# Tuning a minibinder against an archaeal winged helix-turn-helix regulator

The target is a winged helix-turn-helix transcriptional regulator from a Methanomassiliicoccales archaeon, possibly just one domain of it, and the binder is a 64-residue miniprotein. All structures and outcomes here are computed predictions, untested by experiment.

Target sequence: MRGVERNRIAVFLIDPVVLYILAATSKRCLTVSEIAPVVNLPAATCYKLIYQMDKLGLVAFCGNGRNNGRGKAAAYTSVLKEMHLEMKNSVIVLRVTWKNGTSDEFRKDLVPQTAEKVTYGTMGVMPSEADAASE

Starting design: MDFGFLANFYESGNNDYVLSIYFFDDDEEEKKFIKALSSSEESEGEYIKKVRPFLSKARKLLLQ

Predicted complex (target, then binder):
Amino acid sequence: MRGVERNRIAVFLIDPVVLYILAATSKRCLTVSEIAPVVNLPAATCYKLIYQMDKLGLVAFCGNGRNNGRGKAAAYTSVLKEMHLEMKNSVIVLRVTWKNGTSDEFRKDLVPQTAEKVTYGTMGVMPSEADAASE
Amino acid sequence: MDFGFLANFYESGNNDYVLSIYFFDDDEEEKKFIKALSSSEESEGEYIKKVRPFLSKARKLLLQ
Repeated sequence: MRGVERNRIAVFLIDPVVLYILAATSKRCLTVSEIAPVVNLPAATCYKLIYQMDKLGLVAFCGNGRNNGRGKAAAYTSVLKEMHLEMKNSVIVLRVTWKNGTSDEFRKDLVPQTAEKVTYGTMGVMPSEADAASE
Repeated sequence: MDFGFLANFYESGNNDYVLSIYFFDDDEEEKKFIKALSSSEESEGEYIKKVRPFLSKARKLLLQ
């Protein structure tokens, strides 16, 4: 279970949307309704992501914020301090430092690619605003 | 700036890549960190867009 959870953490941390949420909550304790517009997400999508990030320990409950109309909504803050992603010699290493001062490393050795003629396969995969439609 | 992070992305050799992302606890920490840097070329959102292809490639490889 720990190995599977670690892999999910690594996959989440390299998702640009997740990184936007972490950035938005780095200095502030925000509710989902406050985070969603800042990172330009629908509220339902943001809620699902925050729920998953909380389960993975990437954000932490930090109080209750205002909710329009009534009641309180849970607010969250990022627990991530630094991350370093390296791709070298068929190895991916992700190093993270948490705000509590501890660190983790996620390492994956890629299958060595000795096959030639792979060069052209990567030209059409580069994402952009328009590229989302081509997949 | 609304977001509390800075990213540094560069090629560190032949087809070797490094992405470093730093998050800040408050505006004072961010000001201090930025003052120590020589320059910053882009907004946080635009920098992430620039590294998005790299992140997408890394994600695919991690899921293998």

The binder's second strand pairs with a target strand, making backbone hydrogen bonds to target K81, M83, L85 and M87. Its second helix covers a hydrophobic surface that includes target I14, L85 and I92. Binder D25, D27, E29 and E30 form salt bridges with target lysines K27, K81 and K99.

Each mutant is built on the running best, and its mutations are kept only if it comes out ahead.

## F3L/F5Y

Would F3L/F5Y be a step backward for this binder?

Result: No, the prediction is more like standing still, so the starting design stays.

Binder loop residue 3 trades target A24 and V38 for Y20 and keeps target A23, which first-strand residue 5 also still touches. This patch seems to tolerate modest changes.

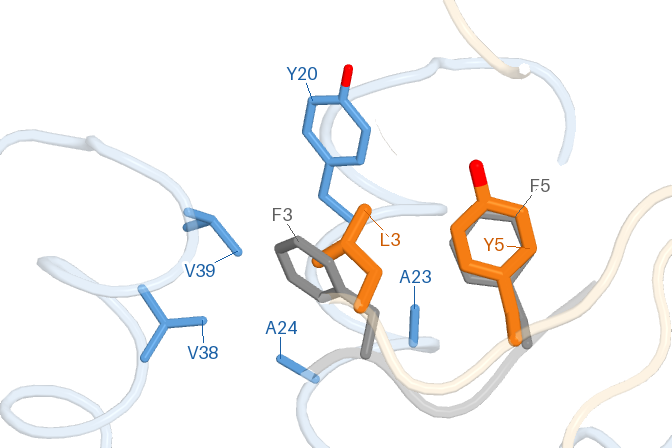
F3L/F5Y near target Y20, A23, A24 and V38, with old side chains gray, new ones orange and target residues blue. Throughout, dashed lines are the polar contacts of just the one model drawn; only those that persist from model to model count as bonds in the text.

## Y17A/S20N

Does Y17A/S20N damage binding to the target?

Result: It doesn't; predicted binding improves, and this becomes the running best.

On the binder's pairing strand, A17 keeps the backbone hydrogen bond to target M87, which needs no ring. Binder N20 still hydrogen bonds to target H84 but no longer packs against it. These contacts don't explain the gain.

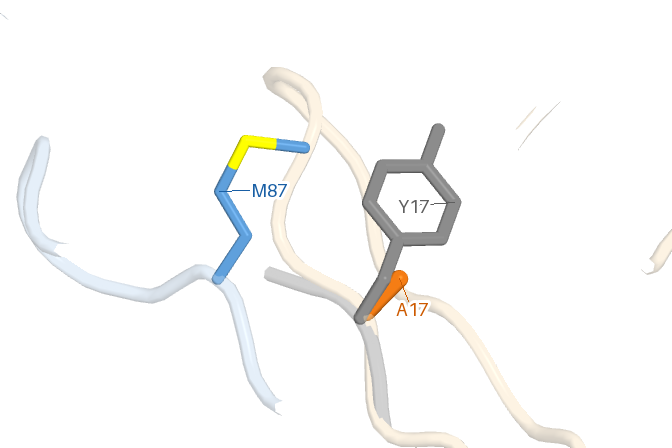
Y17A beside target M87.

## N20S/Y22H

Would N20S/Y22H make a stronger or a weaker candidate?

Result: Neither; it is predicted to be about equivalent and is not kept.

Either side chain at binder position 20 hydrogen bonds to target H84. Further along the strand, H22 gives up tyrosine's contacts with target K81 and hydrogen bonds to target E82, plausibly an even trade.

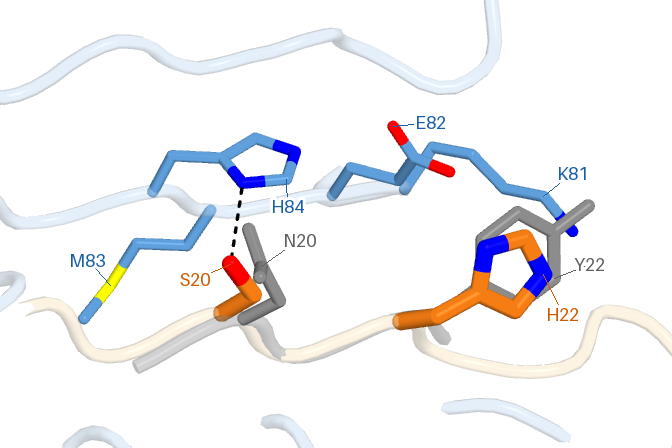
N20S/Y22H along target K81, E82, M83 and H84.

## F23H/A58R

Can F23H/A58R be regarded as beneficial for engaging the target?

Result: No, it is predicted to be severely detrimental.

The binder can no longer be placed reliably. Its strand residue F23 had nestled among target L22, A23 and L80, while A58, on the second helix, grazed target I14, L85 and I92. Polar or charged replacements probably suit these greasy sites poorly, though either mutation could be responsible.

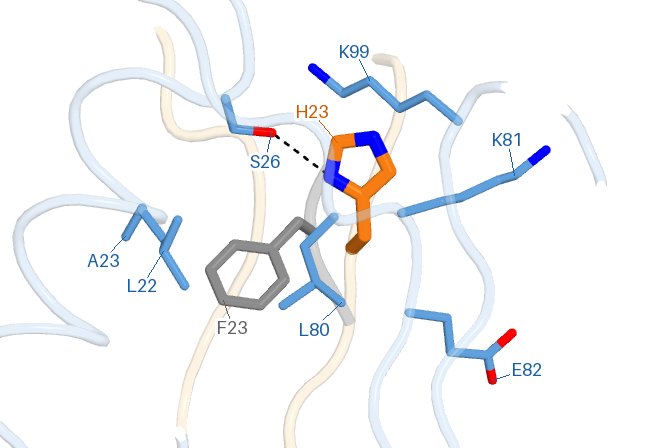
F23H among target L22, A23, S26, L80 and K81.

## F3D/A58V

Is F3D/A58V likely to harm binding?

Result: No, the prediction shows a benefit, and both mutations carry forward.

Binder V58 now sits firmly against target I14, L85 and I92, while D3 surrenders most of phenylalanine's packing. Filling a hydrophobic gap with valine is the likelier explanation, although neither mutation is tested alone.

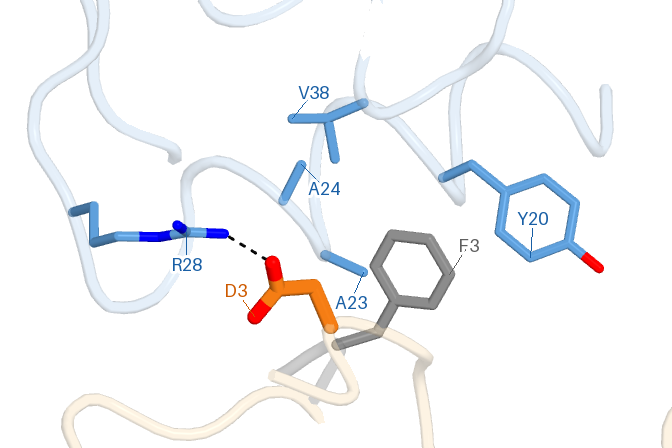
F3D near target A23, A24 and V38.

## D16V/E29N/E30R

Is D16V/E29N/E30R a favorable change for binding?

Result: No, it is predicted to be unfavorable.

The binder's first helix loses its salt bridges from E29 to target K81 and from E30 to target K27. On the strand, V16 cannot make aspartate's hydrogen bond to the target N89 backbone. Removing acids beside lysines plausibly costs electrostatic attraction.

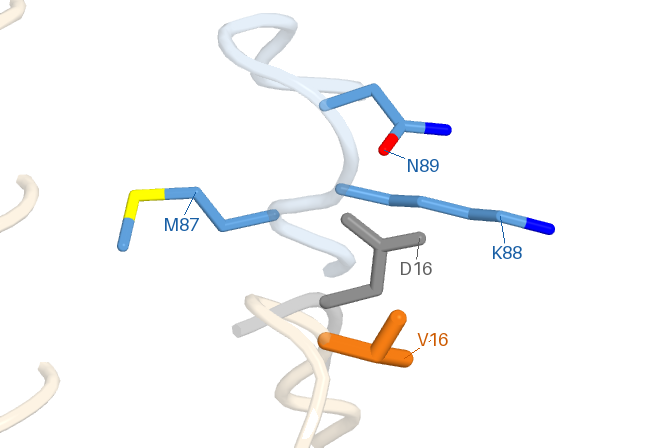
D16V beside target M87, K88 and N89.

## R52M/F54L

Would R52M/F54L set this binder back?

Result: Yes, predicted binding worsens.

On the binder's second helix, M52 keeps arginine's contact with target P16, but L54 hardly reaches target L85 and M87. Losing the ring's broad hydrophobic face may outweigh the contacts gained along the strand.

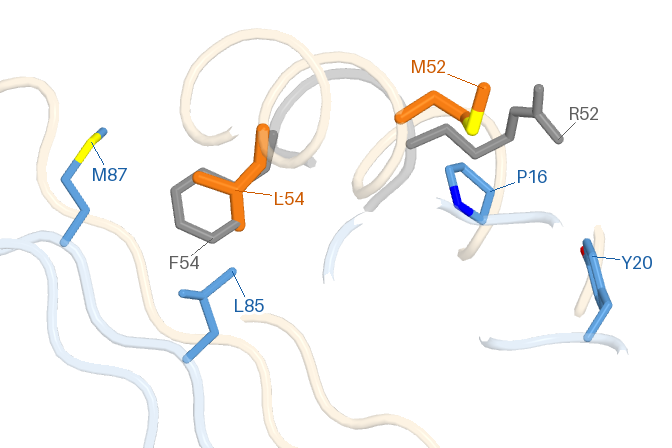
R52M/F54L with target P16, Y20, L85 and M87.

## I21V/D25E

Does I21V/D25E hurt binding?

Result: It doesn't; predicted binding is stable, and the running best is unchanged.

The shorter V21 loses target L19 but preserves strand pairing and packing with target M83. Binder loop residue E25 keeps the salt bridge to target K81 and now simply rests against target K99.

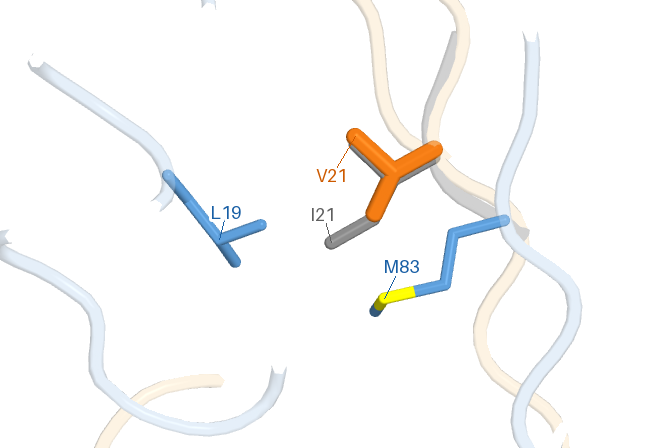
I21V near target L19 and M83.

## G4I/F54S

Would G4I/F54S be a stronger or a weaker binder?

Result: Weaker, according to the prediction.

Binder I4 adds loop packing against target Y20 and A23. However, S54 lets go of target L85 and M87, and its helix neighbors L55 and K57 lose contacts too. As with F54L, a smaller side chain may leave this surface poorly covered.

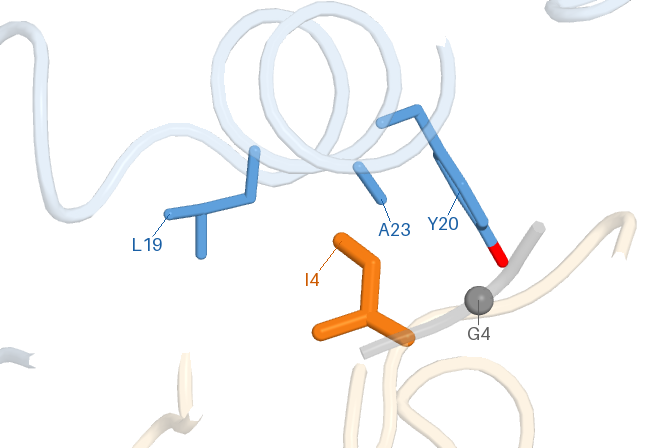
G4I near target L19, Y20 and A23.

## L19N/D26Y/L61V

Does L19N/D26Y/L61V help the binder engage its target?

Result: No, the modelled effect is detrimental.

The binder docks differently. Its N19 loses the backbone pairing and packing with target L85, loop residue Y26 now pairs with target M87, and helix residue V61 touches target M87 and I92 but not L110. With the pose rearranged, no single mutation can be blamed.

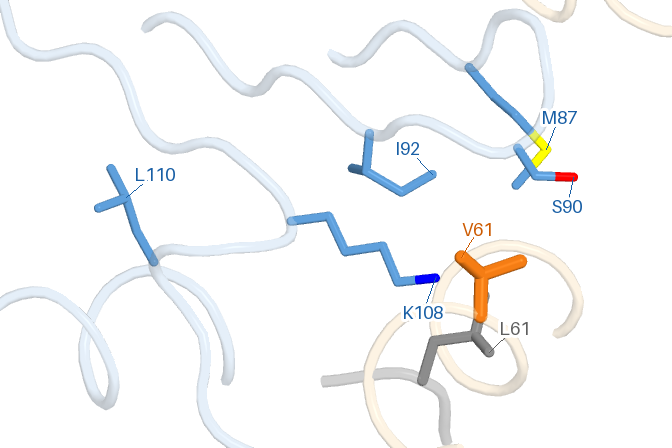
L61V among target M87, I92, K108 and L110.

## F5I/E11P

Is F5I/E11P likely to be harmful?

Result: No, it is predicted to be beneficial and becomes the running best.

Both mutations lie in the binder's first strand. I5 keeps target A23 while shedding target L19 and Y20, and position 11 makes no lasting contact before or after. Binder G4 and F23 gain backbone hydrogen bonds to target S26 and K81, so the benefit may be indirect.

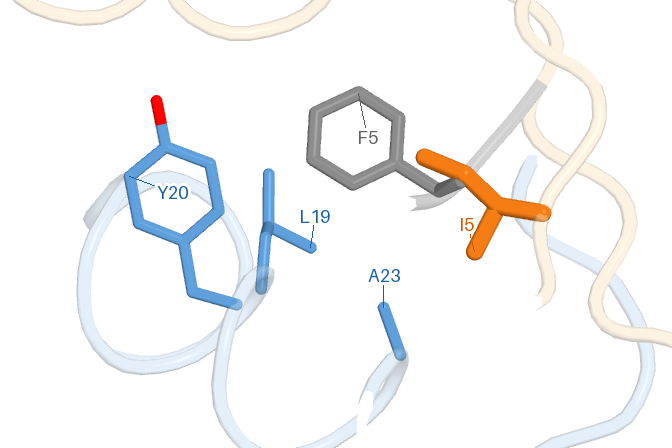
F5I beside target L19, Y20 and A23.

## E29W/L55W

Could E29W/L55W be a favorable change?

Result: No, the prediction is strongly unfavorable.

Binder W29 forfeits the salt bridge to target K81. On the second helix, W55 hydrogen bonds to the target I14 backbone and reaches target L19, M83 and L85, while binder I21 loses target L19. The bulky ring may crowd the interface despite its extra contacts.

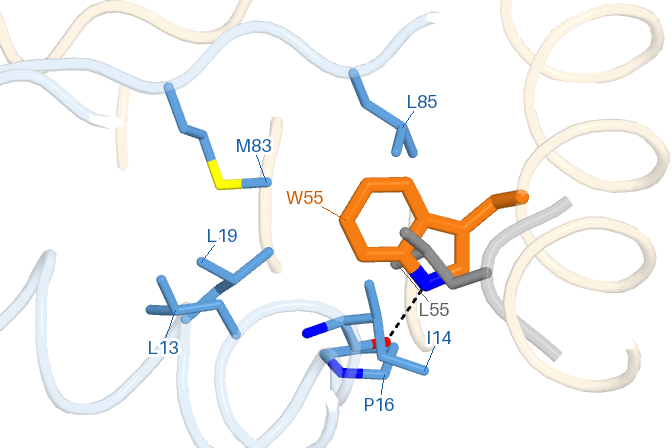
L55W among target I14, L19, M83 and L85.

## I21P/L63F

Would I21P/L63F be a step backward?

Result: Yes, predicted binding worsens dramatically.

No dependable binding pose emerges. Binder I21 had paired with the target M83 backbone, and proline, lacking an amide hydrogen, probably disrupts that strand. Enlarging binder L63, which had rested on target V11 at the helix end, may also contribute.

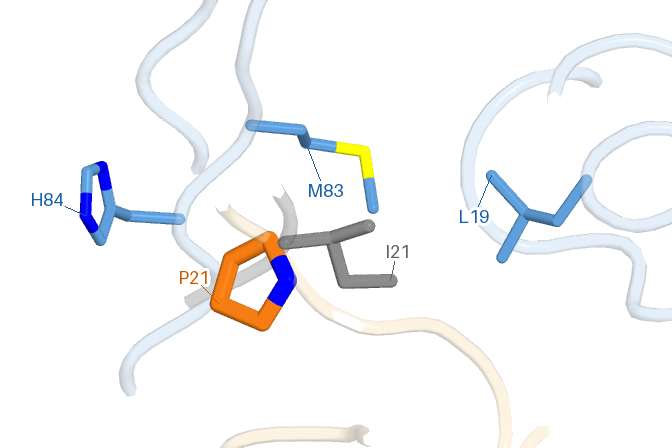
I21P near target L19, M83 and H84.

## I21L/L62M

Does I21L/L62M damage binding?

Result: It does; predicted binding suffers.

Binder L21 retains isoleucine's contacts. Near the end of the second helix, M62 stops packing against target V11 and K108, and neighboring L61 loses target I92. Branched leucine may fit there better than flexible methionine, though I21L cannot be ruled out.

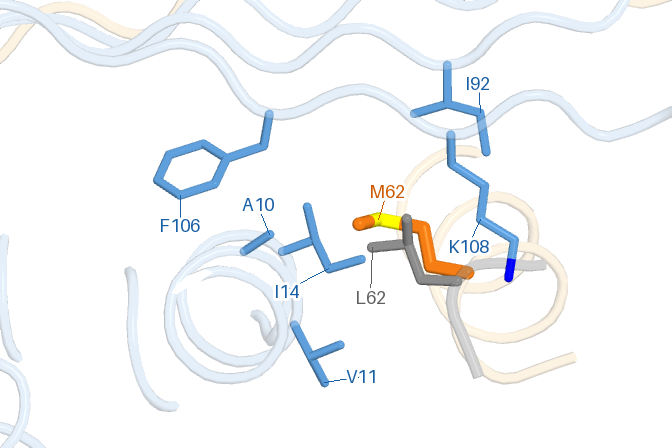
L62M among target A10, V11, I14, I92 and K108.

## D2I/N15Y/V18I

Is D2I/N15Y/V18I a stronger or a weaker candidate?

Result: Much weaker, the prediction suggests.

In the binder's loops, I2 stays clear of the target and Y15 gains packing on target M87. Strand residue I18 touches target E86, as valine did. The contacts leave this large drop unexplained.

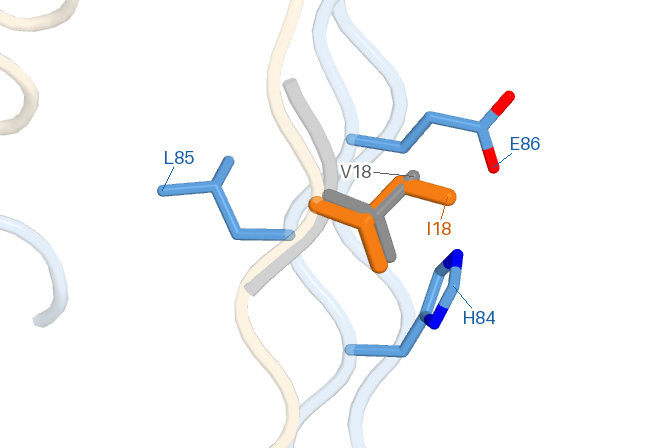
V18I beside target H84, L85 and E86.

## I21V/D25E/R52E

Can I21V/D25E/R52E be counted as beneficial?

Result: Yes, predicted binding improves, and all three mutations join the running best.

Binder V21 again loses target L19, and E25 again bridges to target K81. On the second helix, E52 keeps target P16 and adds a hydrogen bond to target Y20, whose hydroxyl suits a carboxylate. Because I21V/D25E was neutral earlier, R52E probably drives the gain, although the background has since changed.

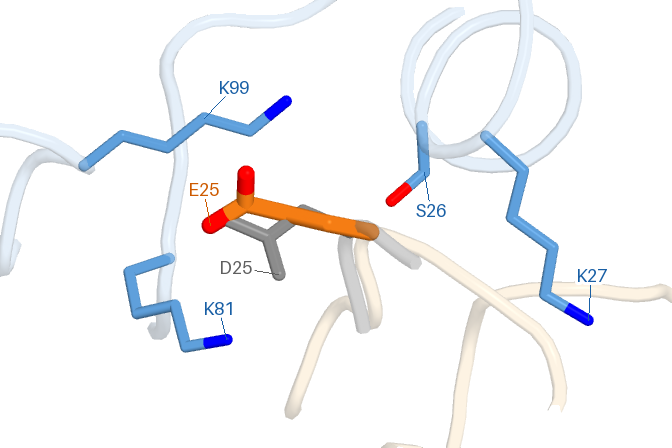
D25E near target S26, K27, K81 and K99.

## S40E/K57T

Is S40E/K57T likely to harm binding?

Result: Yes, it is expected to be harmful.

Binder loop position 40 stays off the interface. On the second helix, T57 loses target M87, probably because threonine lacks lysine's long hydrocarbon stem. Salt bridges from binder D3 and E25 to target K27 and K81 also disappear.

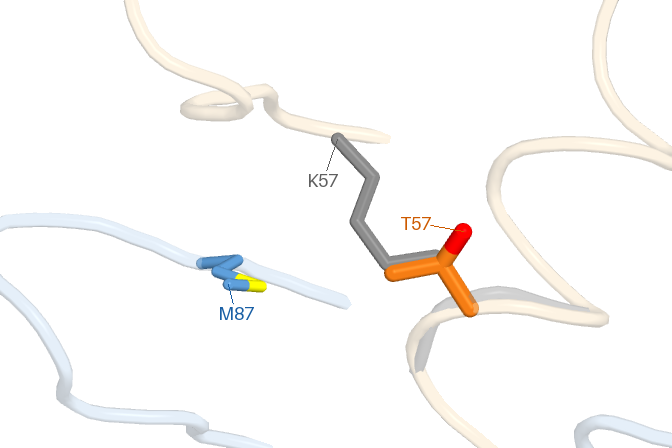
K57T beside target M87.

## D16N/K57T

Would you call D16N/K57T favorable for binding?

Result: No, the computed outcome is unfavorable.

Binder N16 stays against target K88 and adds a hydrogen bond to the target N89 backbone, but T57 again misses target M87. Two setbacks sharing K57T point toward that mutation.

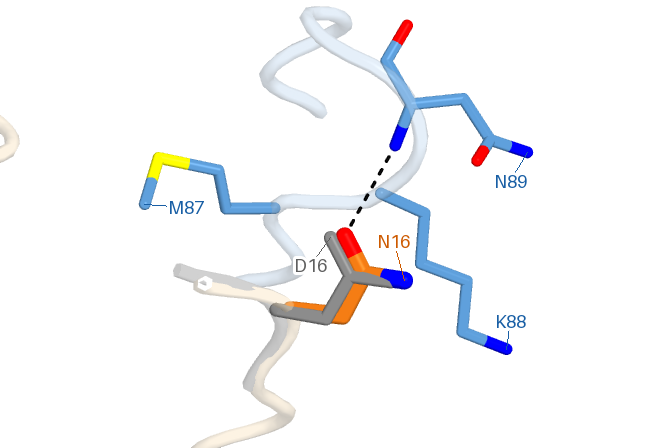
D16N beside target M87, K88 and N89.

## F24N/D27W/K49Q

Would F24N/D27W/K49Q move this binder backward?

Result: Yes, predicted binding worsens greatly.

Binder loop residue 24 loses its backbone hydrogen bond to target S26, first-helix residue 27 its salt bridge to target K27, and second-helix residue 49 its faint touch on target Y20. Binder E25 and E29 also lose their bridges to target K81, suggesting that the acidic patch has come loose.

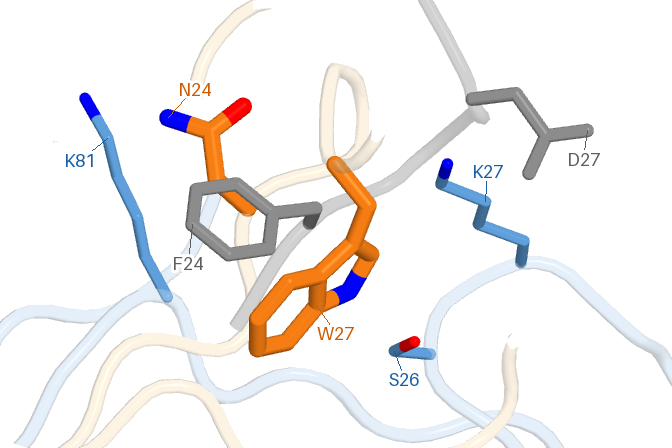
F24N and D27W near target S26, K27 and K81.

## The overall best: F3D/F5I/E11P/Y17A/S20N/I21V/D25E/R52E/A58V

Final design: MDDGILANFYPSGNNDAVLNVYFFEDDEEEKKFIKALSSSEESEGEYIKKVEPFLSKVRKLLLQ

This design has a confidently modelled interface and is predicted to bind far better than the starting one.

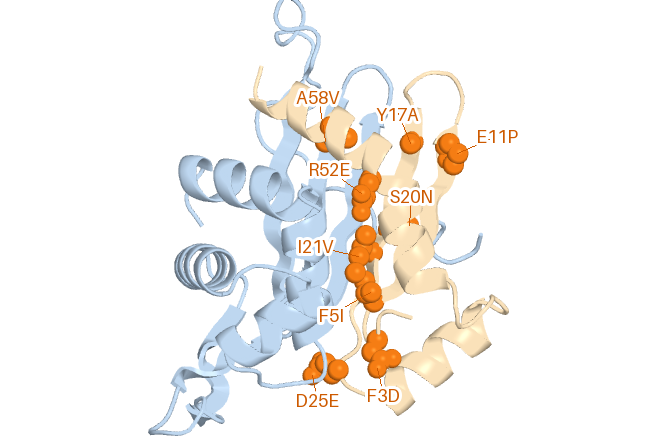
The final complex, with the target pale blue, the binder pale orange and side chains changed from the start as orange spheres.

## What this target wants from a binder

The predictions favor an intact binder strand, with positions 17, 19, 21 and 23 paired to target M87, L85, M83 and K81. Alanine suffices at 17, isoleucine or valine works at 21, and binder L19 and F23 add hydrophobic packing.

They also favor a closely fitted second helix. Binder F54 supplies a ring over target L85 and M87, V58 a compact nonpolar group against target I14, L85 and I92, and K57 the length to reach target M87. Leucines suit binder positions 55, 61, 62 and 63.

Around that core, the predictions prefer acids at binder positions 25, 27, 29 and 30, facing target K27 and K81, and glutamate at 52 as a hydrogen bond partner for target Y20.

The binder changes to avoid appear to be proline in the pairing strand, polar residues at 19, 23 or 58, shorter side chains at 54 or 57, tryptophan at 55, and loss of the acidic patch. Because the mutations come in groups, each of these preferences remains an inference.